# Nanobody recognition of a cyclomaltodextrinase C-terminal domain

A methionine lay on a strand of the binding site, its flexible, sulfur-bearing side chain set among tyrosines, valines and isoleucines. This largely nonpolar patch, accompanied by a few charged residues, belonged to a cyclomaltodextrinase C-terminal domain-containing protein from Bacteroidota. The binder was a nanobody of 113 residues.

Target sequence: MKHYVLQKGVYVYERYLDNKNILVFMNGTSNDVEINLDRYAESIKNRQSGKDVISGRTVSLDNTLKLSPKEILILE

Starting nanobody: QVQLQESGGGLVQPGGSLRLSCAASGTDSRLEFMGWYRQAPGKERELVASISPDGFTRYAESVEGRFTISRDNVKNTLYLQMNSLKPEDTAMYYCRDFLRKSWGQGTQVTVSS

This is the structural model for those sequences.
Amino acid sequence: MKHYVLQKGVYVYERYLDNKNILVFMNGTSNDVEINLDRYAESIKNRQSGKDVISGRTVSLDNTLKLSPKEILILE
Amino acid sequence: QVQLQESGGGLVQPGGSLRLSCAASGTDSRLEFMGWYRQAPGKERELVASISPDGFTRYAESVEGRFTISRDNVKNTLYLQMNSLKPEDTAMYYCRDFLRKSWGQGTQVTVSS
Repeated sequence: MKHYVLQKGVYVYERYLDNKNILVFMNGTSNDVEINLDRYAESIKNRQSGKDVISGRTVSLDNTLKLSPKEILILE
Repeated sequence: QVQLQESGGGLVQPGGSLRLSCAASGTDSRLEFMGWYRQAPGKERELVASISPDGFTRYAESVEGRFTISRDNVKNTLYLQMNSLKPEDTAMYYCRDFLRKSWGQGTQVTVSS
């Protein structure tokens, strides 16, 4: 599992379960945050989107990812 | 590799309280990213609350201020404290392990006079 700490309360995890790559983005703050996805390119590799396990919605993985306060995205 | 078992549901009057439990067992039962969902008759299953490994919580607007998600990492048990219950909270409540994409069987909560 790769674990990135961007700033206080903002985390990015990469978890491998049953040979599946799962990316977790977490905003534990009270503010909107925007995460630059360039530094996770190895983990994202050629994916343009992911499906959020929590909500079931499809999330774009282009340049940036915006997270609302307290939002957790678990992308498969 | 993880089994989830909910308990604590039942019949309660409006304004009452219930505490749901979700016990995790199996070879890899450590609680990480967990949540509670509910499904009322004729409606889609909706997220009620979630909690991260670091303890950050998020709630559906309809339950914020009334419900509290928590966990006991020693017992590998997830909780949902439900206060000030309303008839619209009537639903089957499900525990979910997001990383393992596991569901419990559900526990019924019925709020009626």

Every structure and binding outcome here was computed, and no affinity was measured. Numbering runs sequentially along each chain, without an antibody numbering scheme.

The methionine was the target's M26. Initially, the nanobody's F56 lay against it, F33 and F98 covered neighboring hydrophobic residues, and E32 and K101 formed salt bridges with the target's R15 and E76, respectively. Each candidate was made from the best design so far, called the reference, and compared with it.

## D28S, F33Y and T57Q

The nanobody's F33 in CDR1 rested on the target's Y13, V24, I72 and I74, while D28 and T57 only grazed target R15 and K70, respectively. Mutating all three brought a predicted loss. No reliable pose emerged. A tyrosine hydroxyl may have been costly to bury in that patch, but its effect was not isolated.

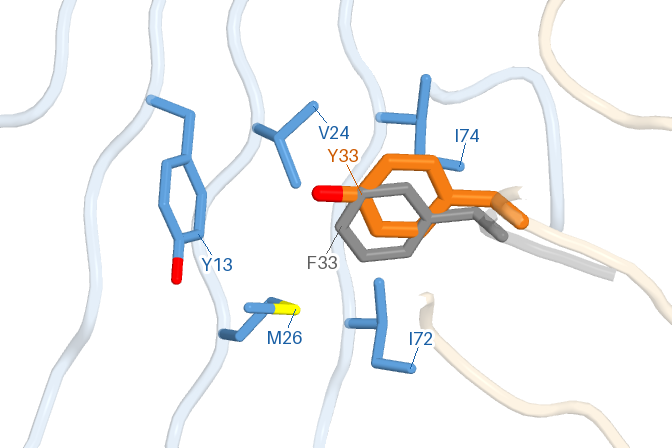
F33Y beside target Y13, V24, I72 and I74, with the old side chain gray, the new one orange and target residues blue. Here and below, any dashes link polar atoms that lie close in one sampled model; the text goes by what most predictions agree on, which may be fewer bonds.

## F33Y and R58D

Here F33Y accompanied a charge reversal at R58, a CDR2 residue lying against the target's E71. The result was a predicted loss, with no dependable placement of the nanobody. Aspartate could have been repelled by E71, adding to any cost of the hydroxyl.

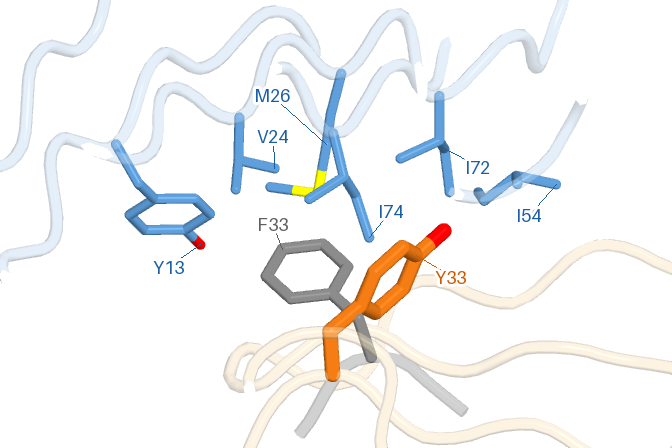
F33Y among target Y13, V24, M26, I72 and I74.

## T57E and K101Y

T57 was marginal to the interface, whereas K101 in CDR3 touched the target's V53 and paired with its E76. A predicted loss followed, and the binding geometry became uncertain. Tyrosine could not preserve the salt bridge, which was a plausible cause.

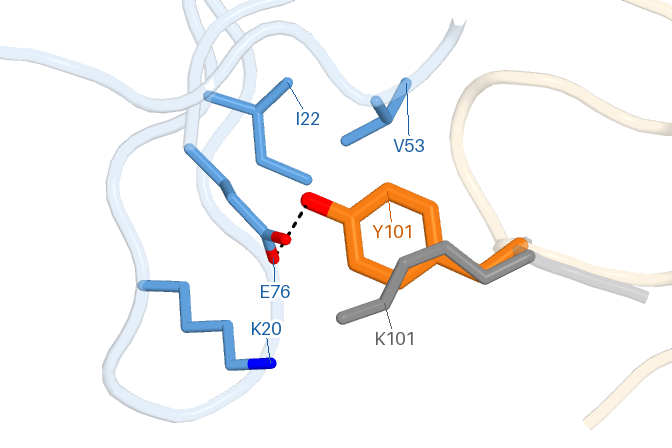
K101Y near target V53 and E76.

## D28H and F33S

This candidate altered the peripheral D28 and exchanged the F33 ring, seated on target Y13, V24, I72 and I74, for a small polar group. It registered a predicted loss and lacked a credible pose. Serine probably left much of the hydrophobic patch uncovered.

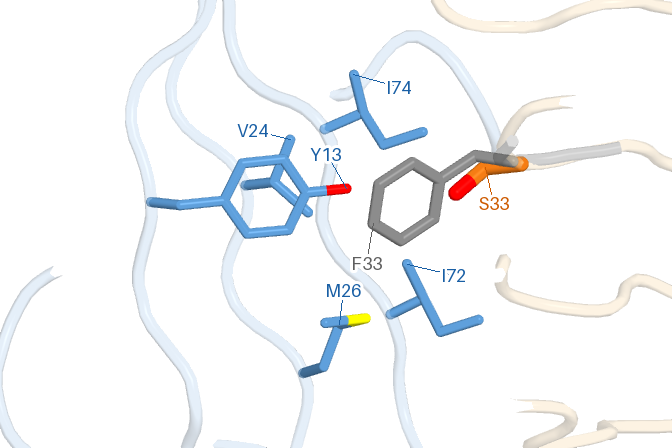
F33S with target Y13, V24, I72 and I74.

## D54Q, F56V and F98Y

In CDR2, D54 hydrogen-bonded to the target's Y13, and F56 touched target Y11, M26 and G28. In CDR3, F98 covered target V53, I54 and I74. The combination gave a predicted gain and became the reference.

Q54 kept the hydrogen bond, V56 contacted M26 and K70, and Y98 retained its predecessor's partners. Elsewhere, the nanobody's R58 gained hydrogen bonds to target S68 and the P69 backbone, and its L99 reached target I74. The smaller valine may have let CDR2 settle differently, although no mutation could be credited alone.

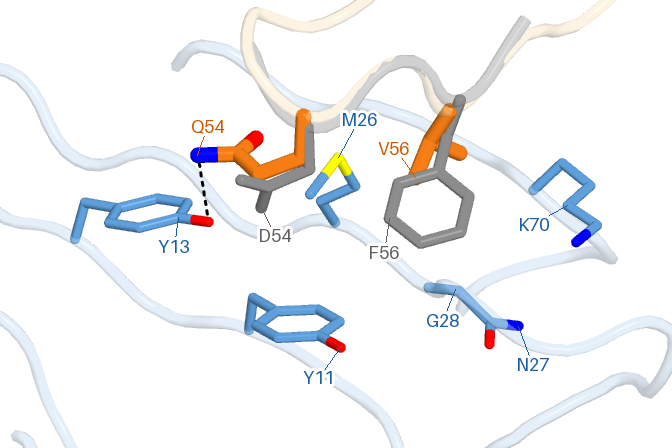
F56V and D54Q near target Y11, Y13, M26, G28 and K70.

## F33A, S50G and R96Y

F33 now lay on target V24, I72 and I74, S50 skimmed target I54 and I72, and R96 hydrogen-bonded to the target's V53 backbone. The predicted loss was large, leaving no trustworthy pose. Alanine probably opened a cavity, and tyrosine may have been unable to reproduce arginine's backbone bond.

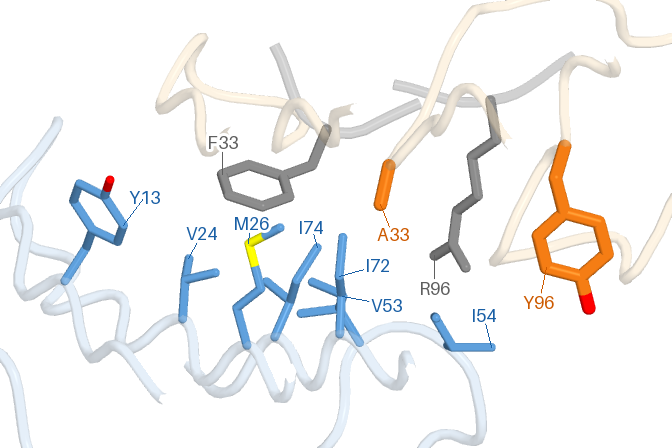
F33A and R96Y with target V24, V53, I54, I72 and I74.

## F33Y and L99I

Both original side chains touched the target's I74, with F33 also meeting V24 and I72. These conservative mutations produced a large predicted loss, and the complex could not be modelled with confidence. An added hydroxyl or a branch nearer the backbone might each have disturbed the fit around I74.

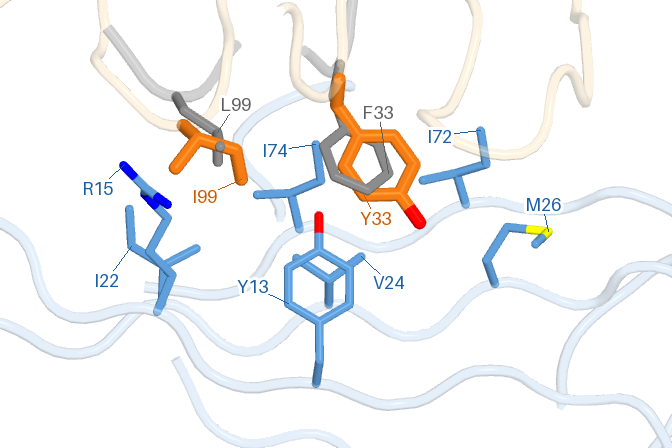
F33Y and L99I around target V24, I72 and I74.

## S52Q, V56T and L99Y

The nanobody's S52 and V56 both lay against target M26, V56 also met K70, and L99 touched I74. A large predicted loss resulted, without a well-defined pose. Glutamine may have crowded the methionine while threonine made its surroundings more polar; the added bulk at 99 was another possible cause.

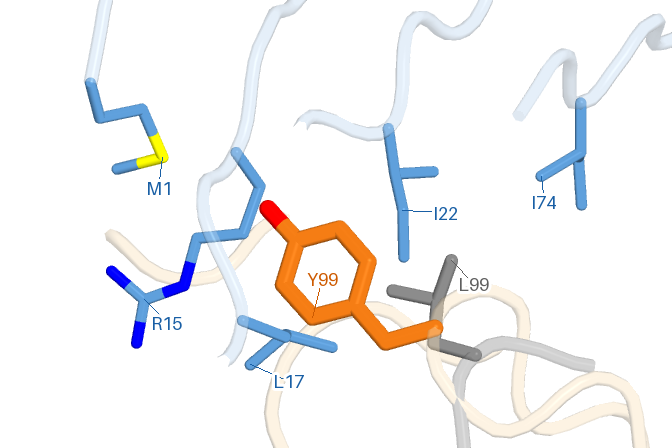
L99Y near target R15, L17, I22 and I74.

## R58L, Y98F and K101V

R58 bonded to target S68 and the P69 backbone and touched E71. Y98 covered target V53, I54 and I74, and K101 paired with E76. Making all three nonpolar led to a large predicted loss and an unresolved binding mode. Leucine and valine could supply neither the hydrogen bonds nor the salt bridge, a likely explanation.

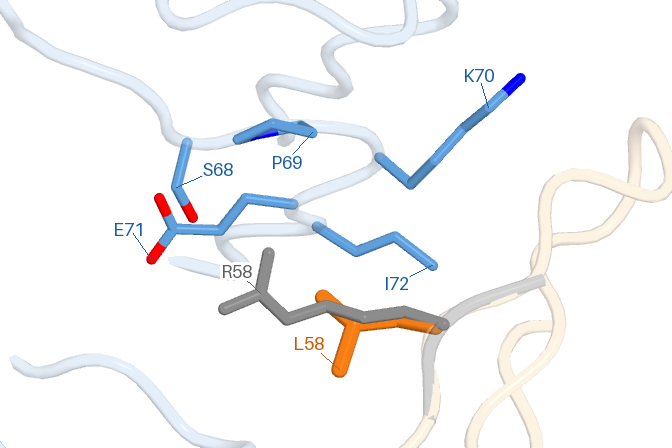
R58L, laid onto the earlier design's pose, beside target S68, P69 and E71.

## F33Y, R58Y and L99N

These mutations replaced F33 and L99, both on the target's I74, and R58, the partner of target S68 and P69. The candidate showed a large predicted loss, with no convincing pose. Added polarity near I74 may have been unfavorable, and a rigid ring at 58 may have missed the loop that arginine reached.

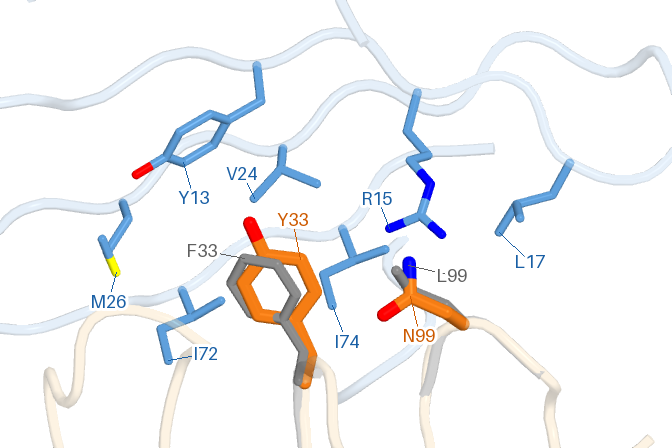
F33Y and L99N, laid onto the earlier design's pose, near target V24, I72 and I74.

## T57A and R58K

T57 only brushed the target's K70, while R58 bonded to S68 and the P69 backbone and leaned on E71. A predicted gain made this candidate the reference. A57 remained marginal, and K58 kept the hydrogen bonds while lying against K70 instead of E71. The slimmer lysine perhaps fitted this loop better, though alanine could also have contributed.

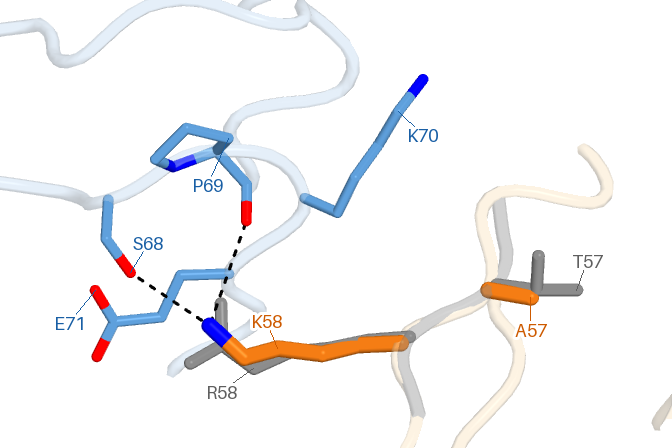
R58K and T57A beside target S68, P69, K70 and E71.

## E32K, R96V and L99I

The nanobody's E32 paired with target R15, and R96 touched target V53 and bonded to its backbone. L99 by now only skirted target R15, L17, I22 and I74. There was a large predicted loss, and no secure pose. Lysine probably faced repulsion from R15, while valine had no side-chain donor for the backbone bond.

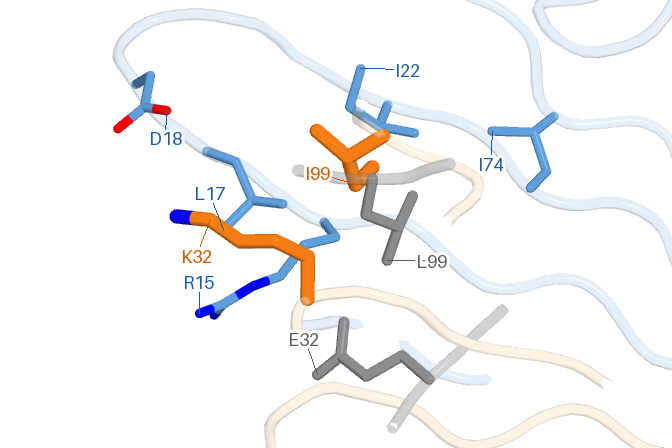
L99I and E32K near target R15, L17, I22 and I74.

## Y98F and L99I

Y98 spanned the target's V53, I54 and I74, beside the loosely engaged L99. This pair yielded a predicted loss. F98 kept I54 and I74 but let go of V53, which the nanobody's K101 now touched, and I99 settled on I74. Tyrosine may have held the ring in a better position, but the isoleucine could equally have been responsible.

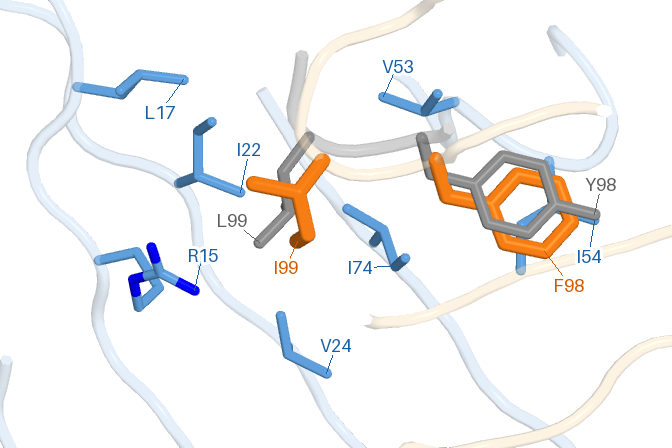
L99I and Y98F with target V53, I54 and I74.

## Q54D, V56F and Y98L

Q54 bonded to target Y13, V56 touched target M26, G28 and K70, and Y98 covered target V53, I54 and I74. Restoring the original CDR2 pair alongside leucine at 98 caused a large predicted loss. D54 kept the Y13 bond, F56 exchanged K70 for Y11, and L98 lost target V53, which K101 picked up. Reduced coverage at 98 may have mattered, but these modest shifts did not explain the size of the loss.

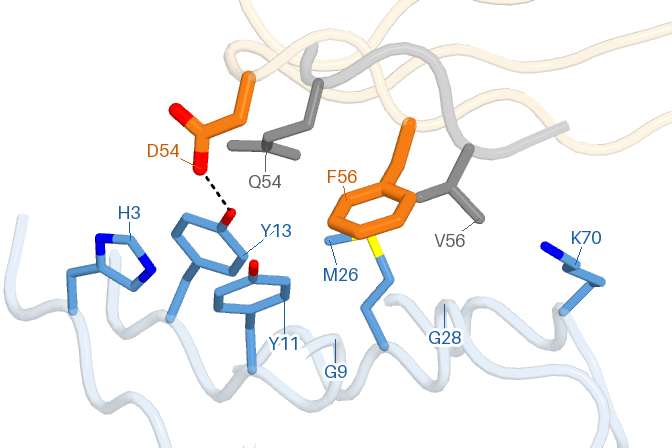
V56F and Q54D near target Y11, Y13, M26, G28 and K70.

## K58R and Y98R

K58 engaged target S68, P69 and K70, while Y98 lay over target V53, I54 and I74. Two arginines brought a large predicted loss and left the docking uncertain. Since earlier references had accommodated R58, the likelier cause was the charge placed on hydrophobic surface at 98.

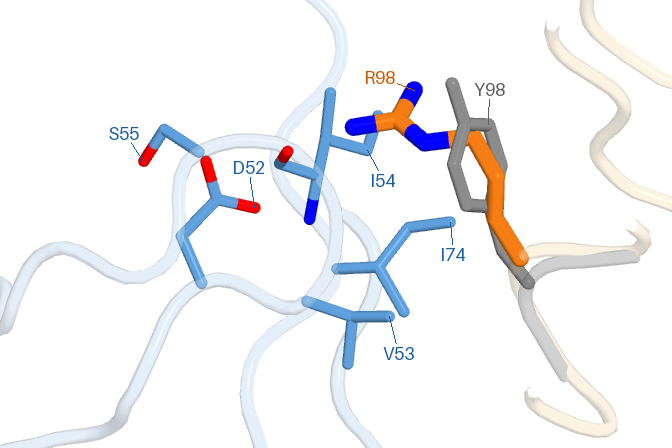
Y98R, laid onto the earlier design's pose, by target V53, I54 and I74.

## F33I, Y98L and K101N

This candidate replaced the rings on the target's V24, I72 and I74 and on its V53, I54 and I74, along with the lysine paired with E76. The predicted loss was large.

I33 kept the old partners and added M26, but L98 held only target I54, and N101 made no lasting contact. The framework's Y37 and L47 lost target I54, and V56 lost M26. The interface appeared to have loosened well beyond the mutated positions.

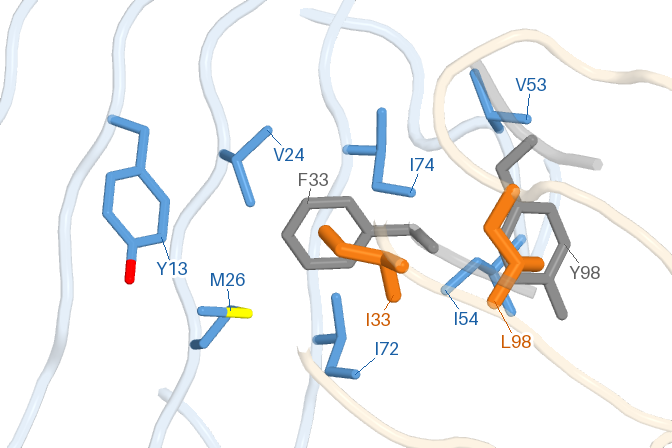
F33I and Y98L with target V24, M26, V53, I54, I72 and I74.

## S50Y, S52G and K101R

In CDR2, S50 scarcely reached target I54 and I72, and S52 lay against M26; in CDR3, K101 paired with target E76. The outcome was a predicted gain, and the candidate became the reference.

Y50 pressed against target I54, E71 and I72 and hydrogen-bonded to the I72 backbone. G52 made only light contact, and R101 kept the salt bridge. The nanobody's P53 gained target Y13 and M26, while Q54 traded its Y13 bond for contact with Y11. Y37 and L47 again lost target I54, here with Y50 covering it. Tyrosine probably filled unused space, and glycine may have let the loop approach M26, although neither was tested alone.

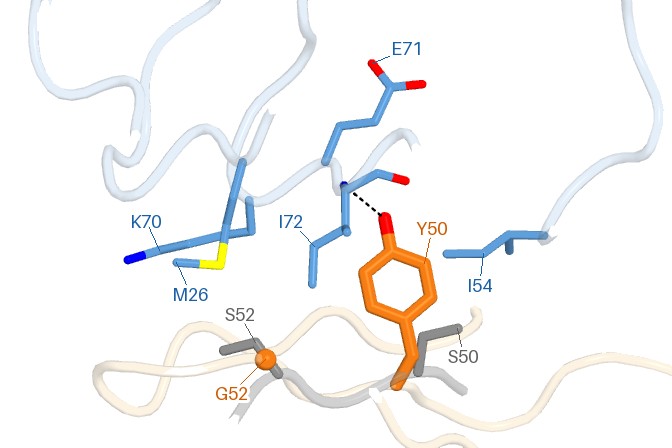
S50Y and S52G beside target M26, I54, E71 and I72.

## What the predictions favored

This last reference was the best design overall, with a confidently modelled interface and a large predicted gain over the start. It carried S50Y, S52G, D54Q, F56V, T57A, R58K, F98Y and K101R.

Final nanobody: QVQLQESGGGLVQPGGSLRLSCAASGTDSRLEFMGWYRQAPGKERELVAYIGPQGVAKYAESVEGRFTISRDNVKNTLYLQMNSLKPEDTAMYYCRDYLRRSWGQGTQVTVSS

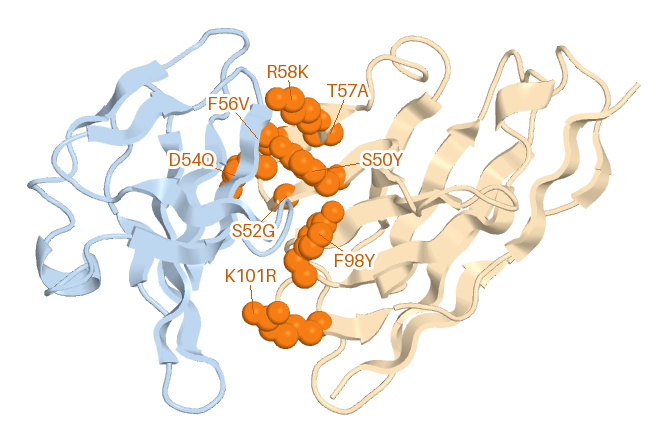
The final complex, with the target pale blue, the nanobody pale orange and side chains differing from the start as orange spheres.

The predictions favored aromatic cover for the target's hydrophobic surface: F33 over Y13, V24, I72 and I74, Y98 over V53, I54 and I74, and Y50 against I54 and I72. Around target M26, they favored a compact CDR2 with G52, P53, Q54 and V56.

Polar positions called for matched partners: the nanobody's acidic E32 for target R15, lysine or arginine at 101 for E76, and long, basic hydrogen-bond donors at 58 for S68 and P69 and at 96 for the V53 backbone.

The predictions argued against replacing F33, even with tyrosine, putting leucine or arginine at 98, and removing or reversing the charges at 32, 58, 96 and 101. Every candidate that altered L99 also showed a predicted loss. Because mutations always came in combination, these preferences remained inferences about individual positions.